Interviewer: The target's only tryptophan sits in a helix just ahead of its closing strand. This is a DksA C4-type domain-containing protein from Bacillaceae, paired with an 88-residue minibinder.

The target sequence is: MTYDRYTSIVQELTTSLQELEASRSQHPLIQQYIDDEITEVKQALNRVRDNQYGYCEMSGEEIPFDFIKMNPTCSTLHDALEWRRFGKISSYS

The starting binder is: SLYSIFKKRGIKEVIGKFSEDGKRFELTAIVSRAVTMTVLFLILRIARELARKSLEEAKEILGDNLSVSIERKDGWVTVTIIPKELLQ

Modelled complex:
Amino acid sequence: MTYDRYTSIVQELTTSLQELEASRSQHPLIQQYIDDEITEVKQALNRVRDNQYGYCEMSGEEIPFDFIKMNPTCSTLHDALEWRRFGKISSYS
Amino acid sequence: SLYSIFKKRGIKEVIGKFSEDGKRFELTAIVSRAVTMTVLFLILRIARELARKSLEEAKEILGDNLSVSIERKDGWVTVTIIPKELLQ
Repeated sequence: MTYDRYTSIVQELTTSLQELEASRSQHPLIQQYIDDEITEVKQALNRVRDNQYGYCEMSGEEIPFDFIKMNPTCSTLHDALEWRRFGKISSYS
Repeated sequence: SLYSIFKKRGIKEVIGKFSEDGKRFELTAIVSRAVTMTVLFLILRIARELARKSLEEAKEILGDNLSVSIERKDGWVTVTIIPKELLQ
């Protein structure tokens, strides 16, 4: 594993955490989704700190880089592959 | 708030499509600035939850600054979220 390939993704996680922590919703349901995402981002950053980022926590197998780019907080290969099989996320300017 | 995220990222419109069997989904975001996948996943999860609500419940959840529409057709639920200042 080389942290060079993950540098921009780690910066995205760091920026996202700051934005999420600054965002407060009065509606409890929205706040719960924000809090859950904060937790996921913090756990991903802990894996970076612990030199475990990019590896499946279930098998120890490296998660392919394309899957990490698509879902930077994923911690298992199964979850990364599940998104690919069932869904699509697109953004357009 | 979710509106502040929309405003900060320049999100003009989000369209979530969810199959009624829960197995398939698609999220489309129209944006003026780059948006991270982390933010898009958050919005996807929220839109999926709103797809399970009545329109009135969804409006209450999203608050006064975001419009929402929910269409149920042909086994799909389409949730559209637009900042109210951008409605025409």

How do they meet?

Designer: Every structure and outcome here is a computed prediction, with nothing measured experimentally. That tryptophan, target W83, lies against binder F25, F41 and L44. The binder's second strand pairs with the target's closing strand, while its second helix rests on the target's helices.

Interviewer: The starting design is our running best. What happens with I5P/I46S?

Designer: Binder I5, in the first helix, touches target S23, and I46, in the second, sits against target I30 and Y33. The mutant ranks far worse. No reliable bound arrangement emerges. Proline may disrupt the helix and serine may give up hydrophobic packing, but their effects can't be separated.

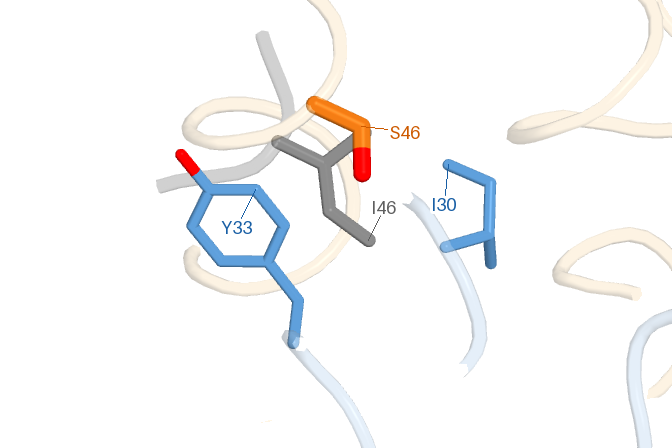
I46S is overlaid on the earlier design's pose, with the old side chain gray, the new one orange, and target I30 and Y33 blue. Only one of the repeated predictions is pictured each time, with dashes for its possible hydrogen bonds; only those that persist from model to model count as bonds in the text.

Interviewer: And L42Y, also in the second helix?

Designer: L42 nestles against target Y33 and I34. Tyrosine is predicted to destabilize the complex greatly. The binder can't be placed with confidence, perhaps because the ring is too large for this space between helices.

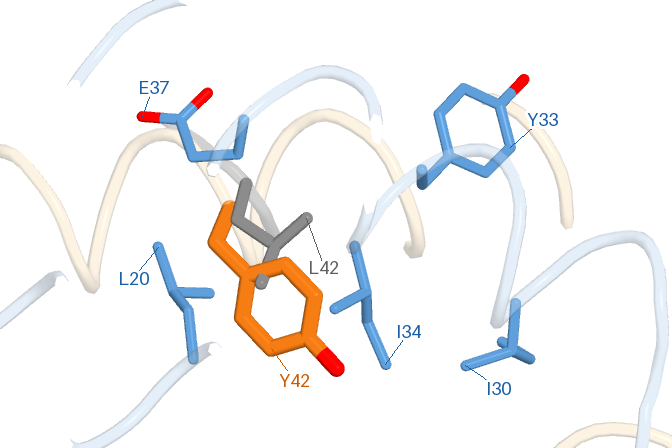
L42Y is shown with target L20, I30, Y33, I34 and E37.

Interviewer: What about F25Y, on the second strand?

Designer: F25 contacts target W83, F86 and G87, with backbone hydrogen bonds to F86 and K88. The ranking is about the same. Tyrosine keeps those contacts and adds a hydrogen bond to the W83 backbone, which may only repay the cost of taking its hydroxyl out of water. F25 stays.

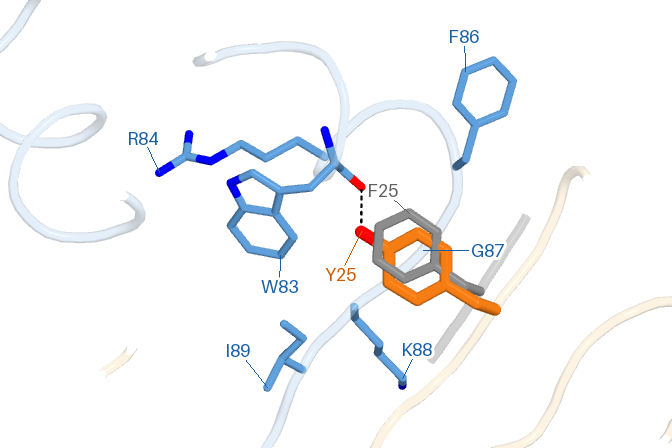
F25Y appears beside target W83, R84, F86, G87, K88 and I89.

Interviewer: How does T38Y fare?

Designer: T38, early in the second helix, rests on target S16. This mutant ranks far worse. The tyrosine reaches target E12 and P72 and hydrogen-bonds to S16, but binder T36 loses its hydrogen bond to S16, and binder M37 its backbone bond to E12. The ring probably makes room by displacing its neighbors.

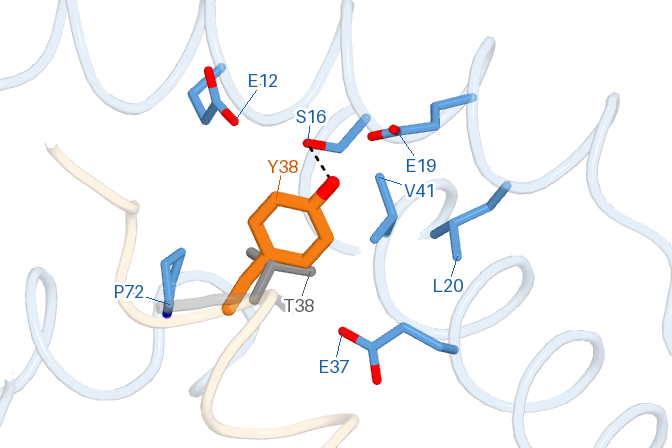
T38Y is drawn among target residues including E12, S16 and P72.

Interviewer: K8E reverses a charge in the first helix. What follows?

Designer: K8 has no lasting contact with the target, and the replacement leaves the ranking essentially unchanged. Glutamate finds no steady partner either, so the charge seems to matter little. It isn't kept.

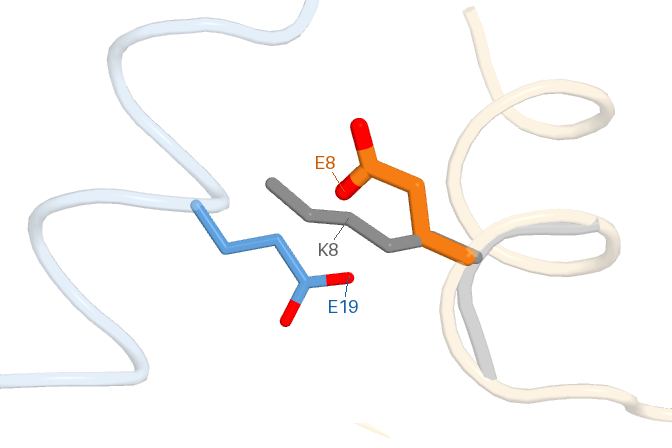
K8E is shown with target E19.

Interviewer: Back at position 42, what does L42I do?

Designer: It replaces the leucine against target Y33 and I34 with an isomer, and ranks worse. Isoleucine touches target L20 and E37 instead, and binder I5 loses target S23. Taken with the tyrosine result, this suggests the site needs leucine's shape as well as its size.

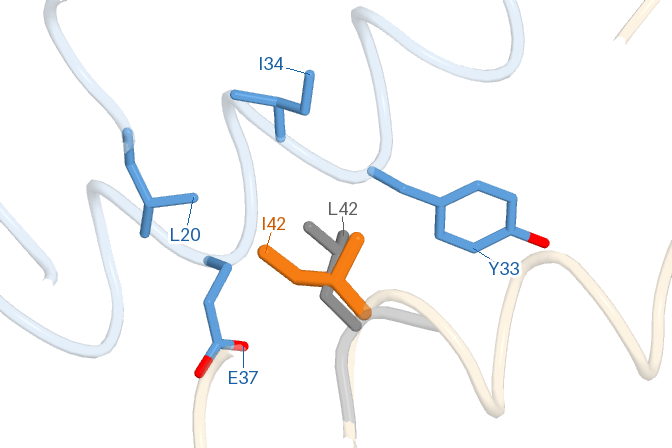
L42I appears with target L20, Y33, I34 and E37.

Interviewer: What about V31S/T36S?

Designer: V31 pairs through its backbone with target Y92. T36, in the loop before the second helix, touches target E12 and hydrogen-bonds to S16. The pair ranks better and becomes the running best. Both serines keep those interactions, and binder K8 now touches target E19. That contact also appears in mutants that don't improve, so the gain is unexplained, and neither replacement can claim it alone.

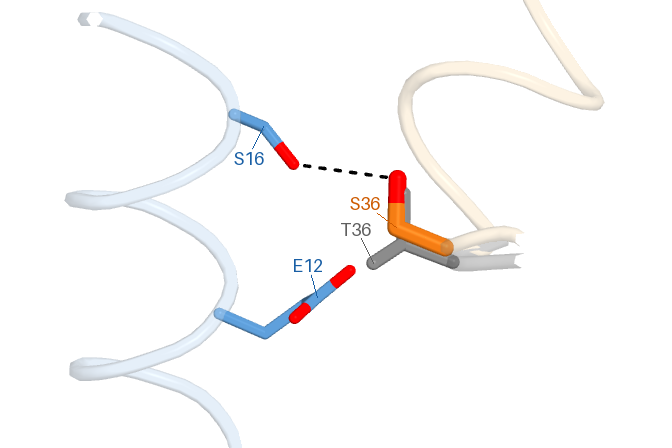
T36S is drawn beside target E12 and S16.

Interviewer: With both serines in place, how does E20D compare?

Designer: E20 sits in a binder loop with no steady target contact. The mutant ranks about level and is set aside. Aspartate is also out of reach, though elsewhere binder R9 gains a salt bridge to target E12.

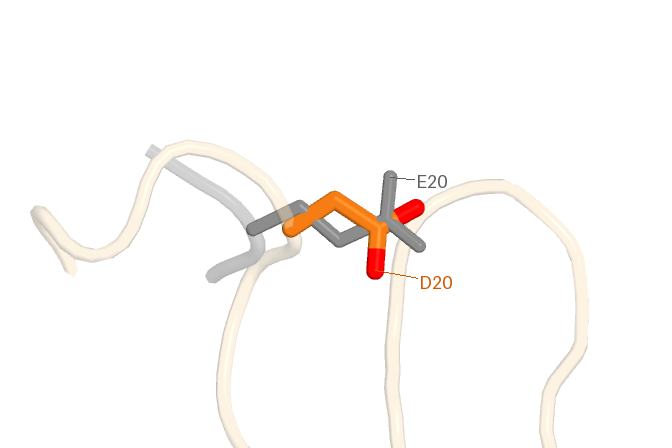
E20D is shown with no target residue near enough to draw.

Interviewer: And I61F, in the third helix?

Designer: I61 lies against target H27, L29 and I30. The prediction is a large destabilization of the complex. Phenylalanine touches the same residues, but binder I46 loses target I30. The larger ring probably crowds a patch that the isoleucines can share.

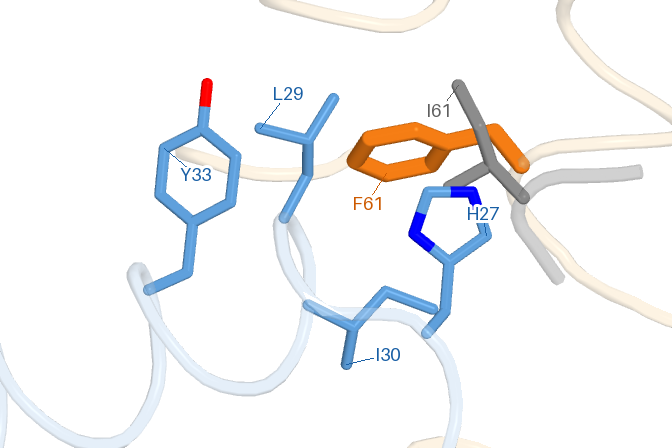
I61F appears with target H27, L29, I30 and Y33.

Interviewer: What comes of A29Y/L40Y?

Designer: A29 makes backbone hydrogen bonds to target S90 and Y92, while L40, in the second helix, touches target I89. Together the replacements rank far worse. Y29 touches target S91 but loses the S90 bond. Y40 still meets I89, whereas binder L27 and F41 no longer do. Added bulk may pry the strands apart, though either tyrosine could be responsible.

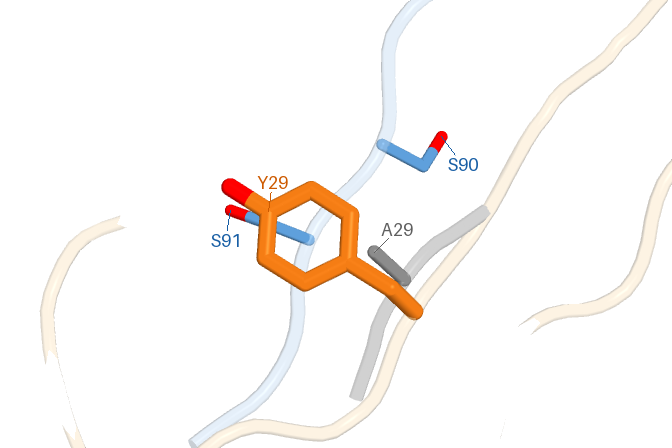
A29Y is shown next to target S90 and S91.

Interviewer: How about L27F?

Designer: L27 pairs with the backbone of target K88 and S90 and leans on I89. The ranking hardly moves. Phenylalanine preserves all of that, while binder L44 takes over from L40 in touching I89. The cluster seems able to rearrange around a ring here. L27 remains.

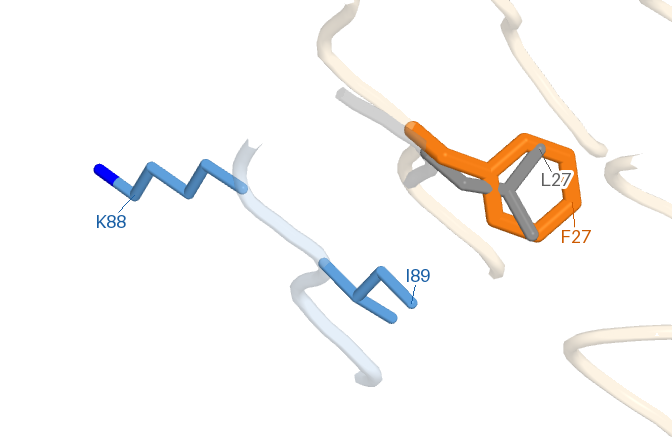
L27F is drawn with target K88 and I89.

Interviewer: What does L40H/I46G give?

Designer: L40 touches target I89, and I46 covers target I30 and Y33. This mutant is predicted to destabilize the complex severely. There is no dependable pose to read contacts from. Histidine brings polarity to a hydrophobic spot, and glycine removes a side chain and tends to loosen helices, so either or both could be at fault.

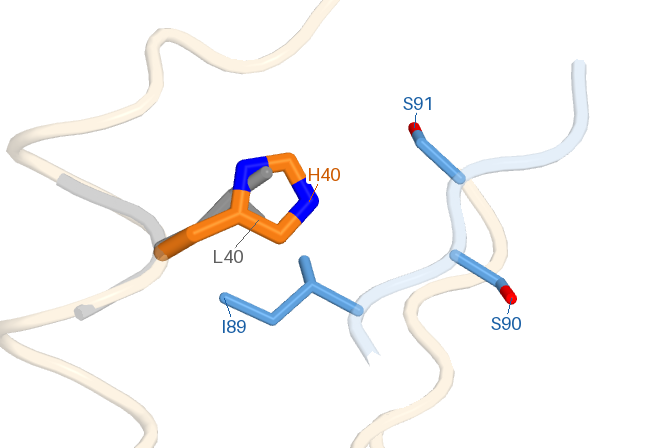
L40H appears beside target I89, S90 and S91.

Interviewer: And V39I?

Designer: V39, in the second helix, only grazes target E19. Isoleucine is predicted to stabilize the complex, so it joins the running best. It reaches target L20, and the extra carbon plausibly fills a small hydrophobic gap.

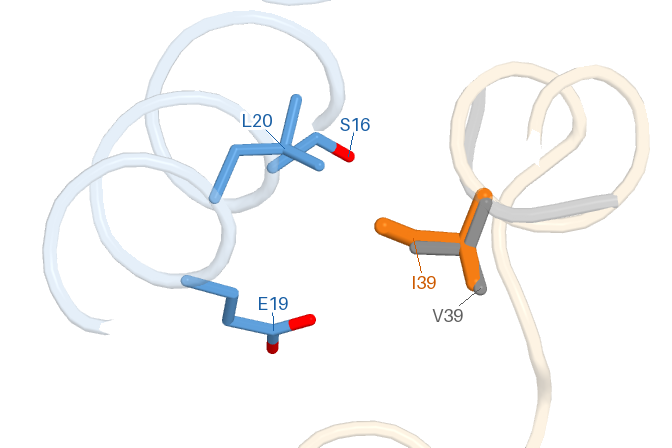
V39I is shown with target S16, E19 and L20.

Interviewer: Returning to the strand, what happens with A29V?

Designer: A29 holds target S90 and Y92 through its backbone. Valine ranks better and is carried forward. Those bonds persist, binder L40 gains target S91, and binder M37 shifts from target I89 to W83, although binder L42 loses target E37. Valine favors strands, so it may steady the pairing without tyrosine's bulk.

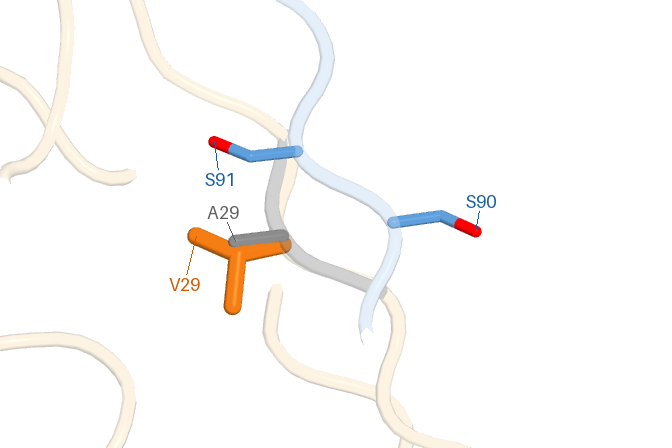
A29V is drawn alongside target S90 and S91.

Interviewer: How does F25Y/T38A compare with that?

Designer: In the running best, F25 contacts target W83, F86, G87 and K88, and T38 contacts target S16, E37 and V41. The mutant ranks worse. Tyrosine again bonds to the W83 backbone, alanine scarcely reaches threonine's partners, and binder M37 loses W83. Since F25Y alone is neutral in the starting design, lost packing at 38 is the likelier cause, but T38A isn't tested alone.

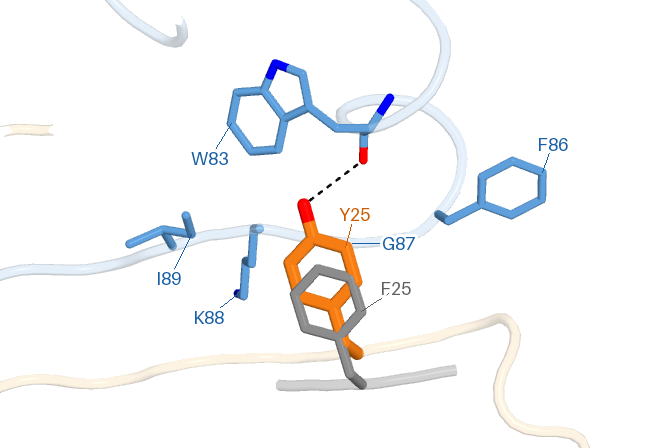
F25Y appears with target W83, F86, G87, K88 and I89.

Interviewer: What about S31Y?

Designer: S31 makes a backbone hydrogen bond to target Y92. Tyrosine here ranks far worse. It keeps the bond and adds contacts with target S91, Y92 and S93, and binder R45 gains a salt bridge to target E40. However, binder S4, R9 and F25 lose interactions with target S23, E12 and K88, respectively. Accommodating the ring may shift the whole binder.

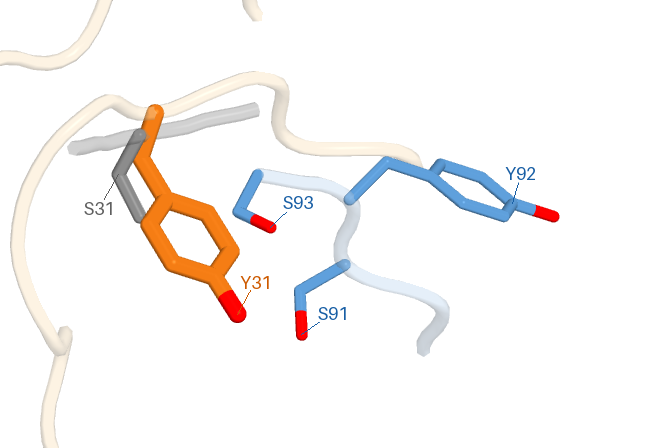
S31Y is shown beside target S91, Y92 and S93.

Interviewer: And R9H, in the first helix?

Designer: R9 forms salt bridges with target E12 and E19. Predicted stability is about unchanged. Histidine touches and hydrogen-bonds to E19, which binder I39 now contacts too, perhaps making up for the lost bridges. The running best keeps arginine.

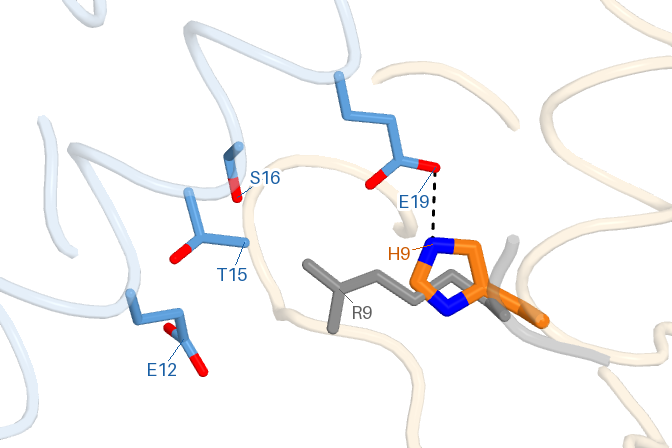
R9H is drawn with target E12, T15, S16 and E19.

Interviewer: What does T28N do?

Designer: T28, on the second strand, rests against target Y92. The mutant ranks about the same, so threonine stays. Asparagine touches Y92 as well, suggesting that either small polar side chain serves.

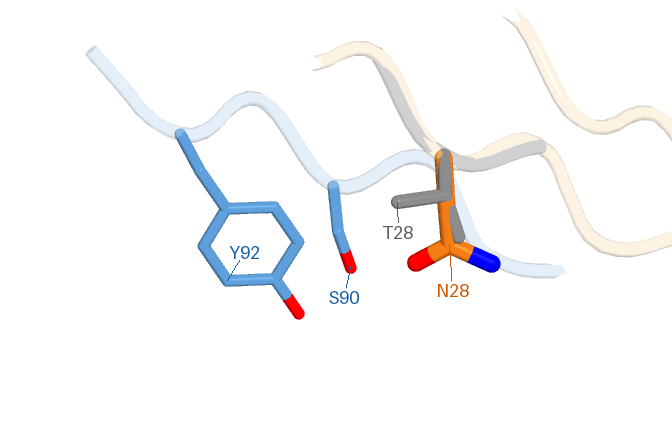
T28N appears next to target S90 and Y92.

Interviewer: Which design comes out best overall?

Designer: The one carrying A29V/V31S/T36S/V39I. It ranks far better than the start, and its interface is predicted with confidence.

Its sequence is: SLYSIFKKRGIKEVIGKFSEDGKRFELTVISSRAVSMTILFLILRIARELARKSLEEAKEILGDNLSVSIERKDGWVTVTIIPKELLQ

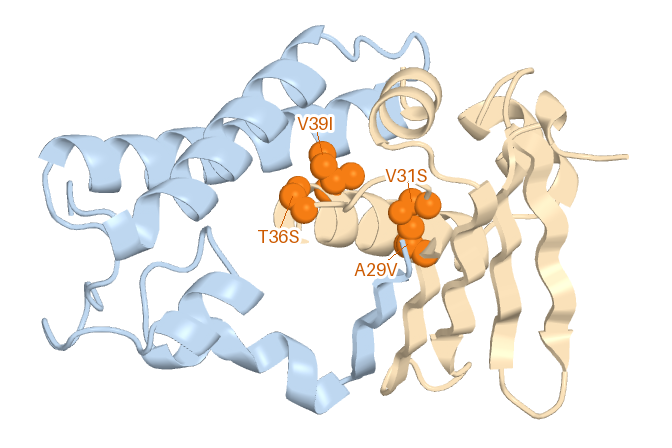
The final complex shows the target in pale blue and the binder in pale orange, with side chains that differ from the start as orange spheres.

Interviewer: So what does this target want from a binder?

Designer: The predictions favor a strand that pairs with target F86 through Y92, using the backbone of binder positions 25, 27, 29 and 31. Phenylalanine or tyrosine serves at 25, against target W83, and leucine or phenylalanine at 27, against target I89. Valine is preferred at 29, and serines at 31 and 36 are favored as a pair.

Beside that strand, they favor a closely fitted, largely hydrophobic helix. Binder T38 sits among target S16, E37 and V41, binder I39 reaches target L20, and binder L42 meets target Y33 and I34. Binder I46 shares target I30 with I61 from the third helix, while binder L40 and F41 cover target I89. Binder R45 and E49 add polar bonds to target E37 and Y33, though no mutant tests them.

The replacements at binder positions 8, 9, 20 and 28 make little difference. The predictions argue against tyrosine at 31, 38 or 42, or at 29 and 40 together, and against phenylalanine at 61 or isoleucine at 42. They also disfavor combinations that trade hydrophobic helix residues for polar or helix-breaking ones. Small adjustments of fit tend to do better here than large rings, whose added contacts often come at their neighbors' expense.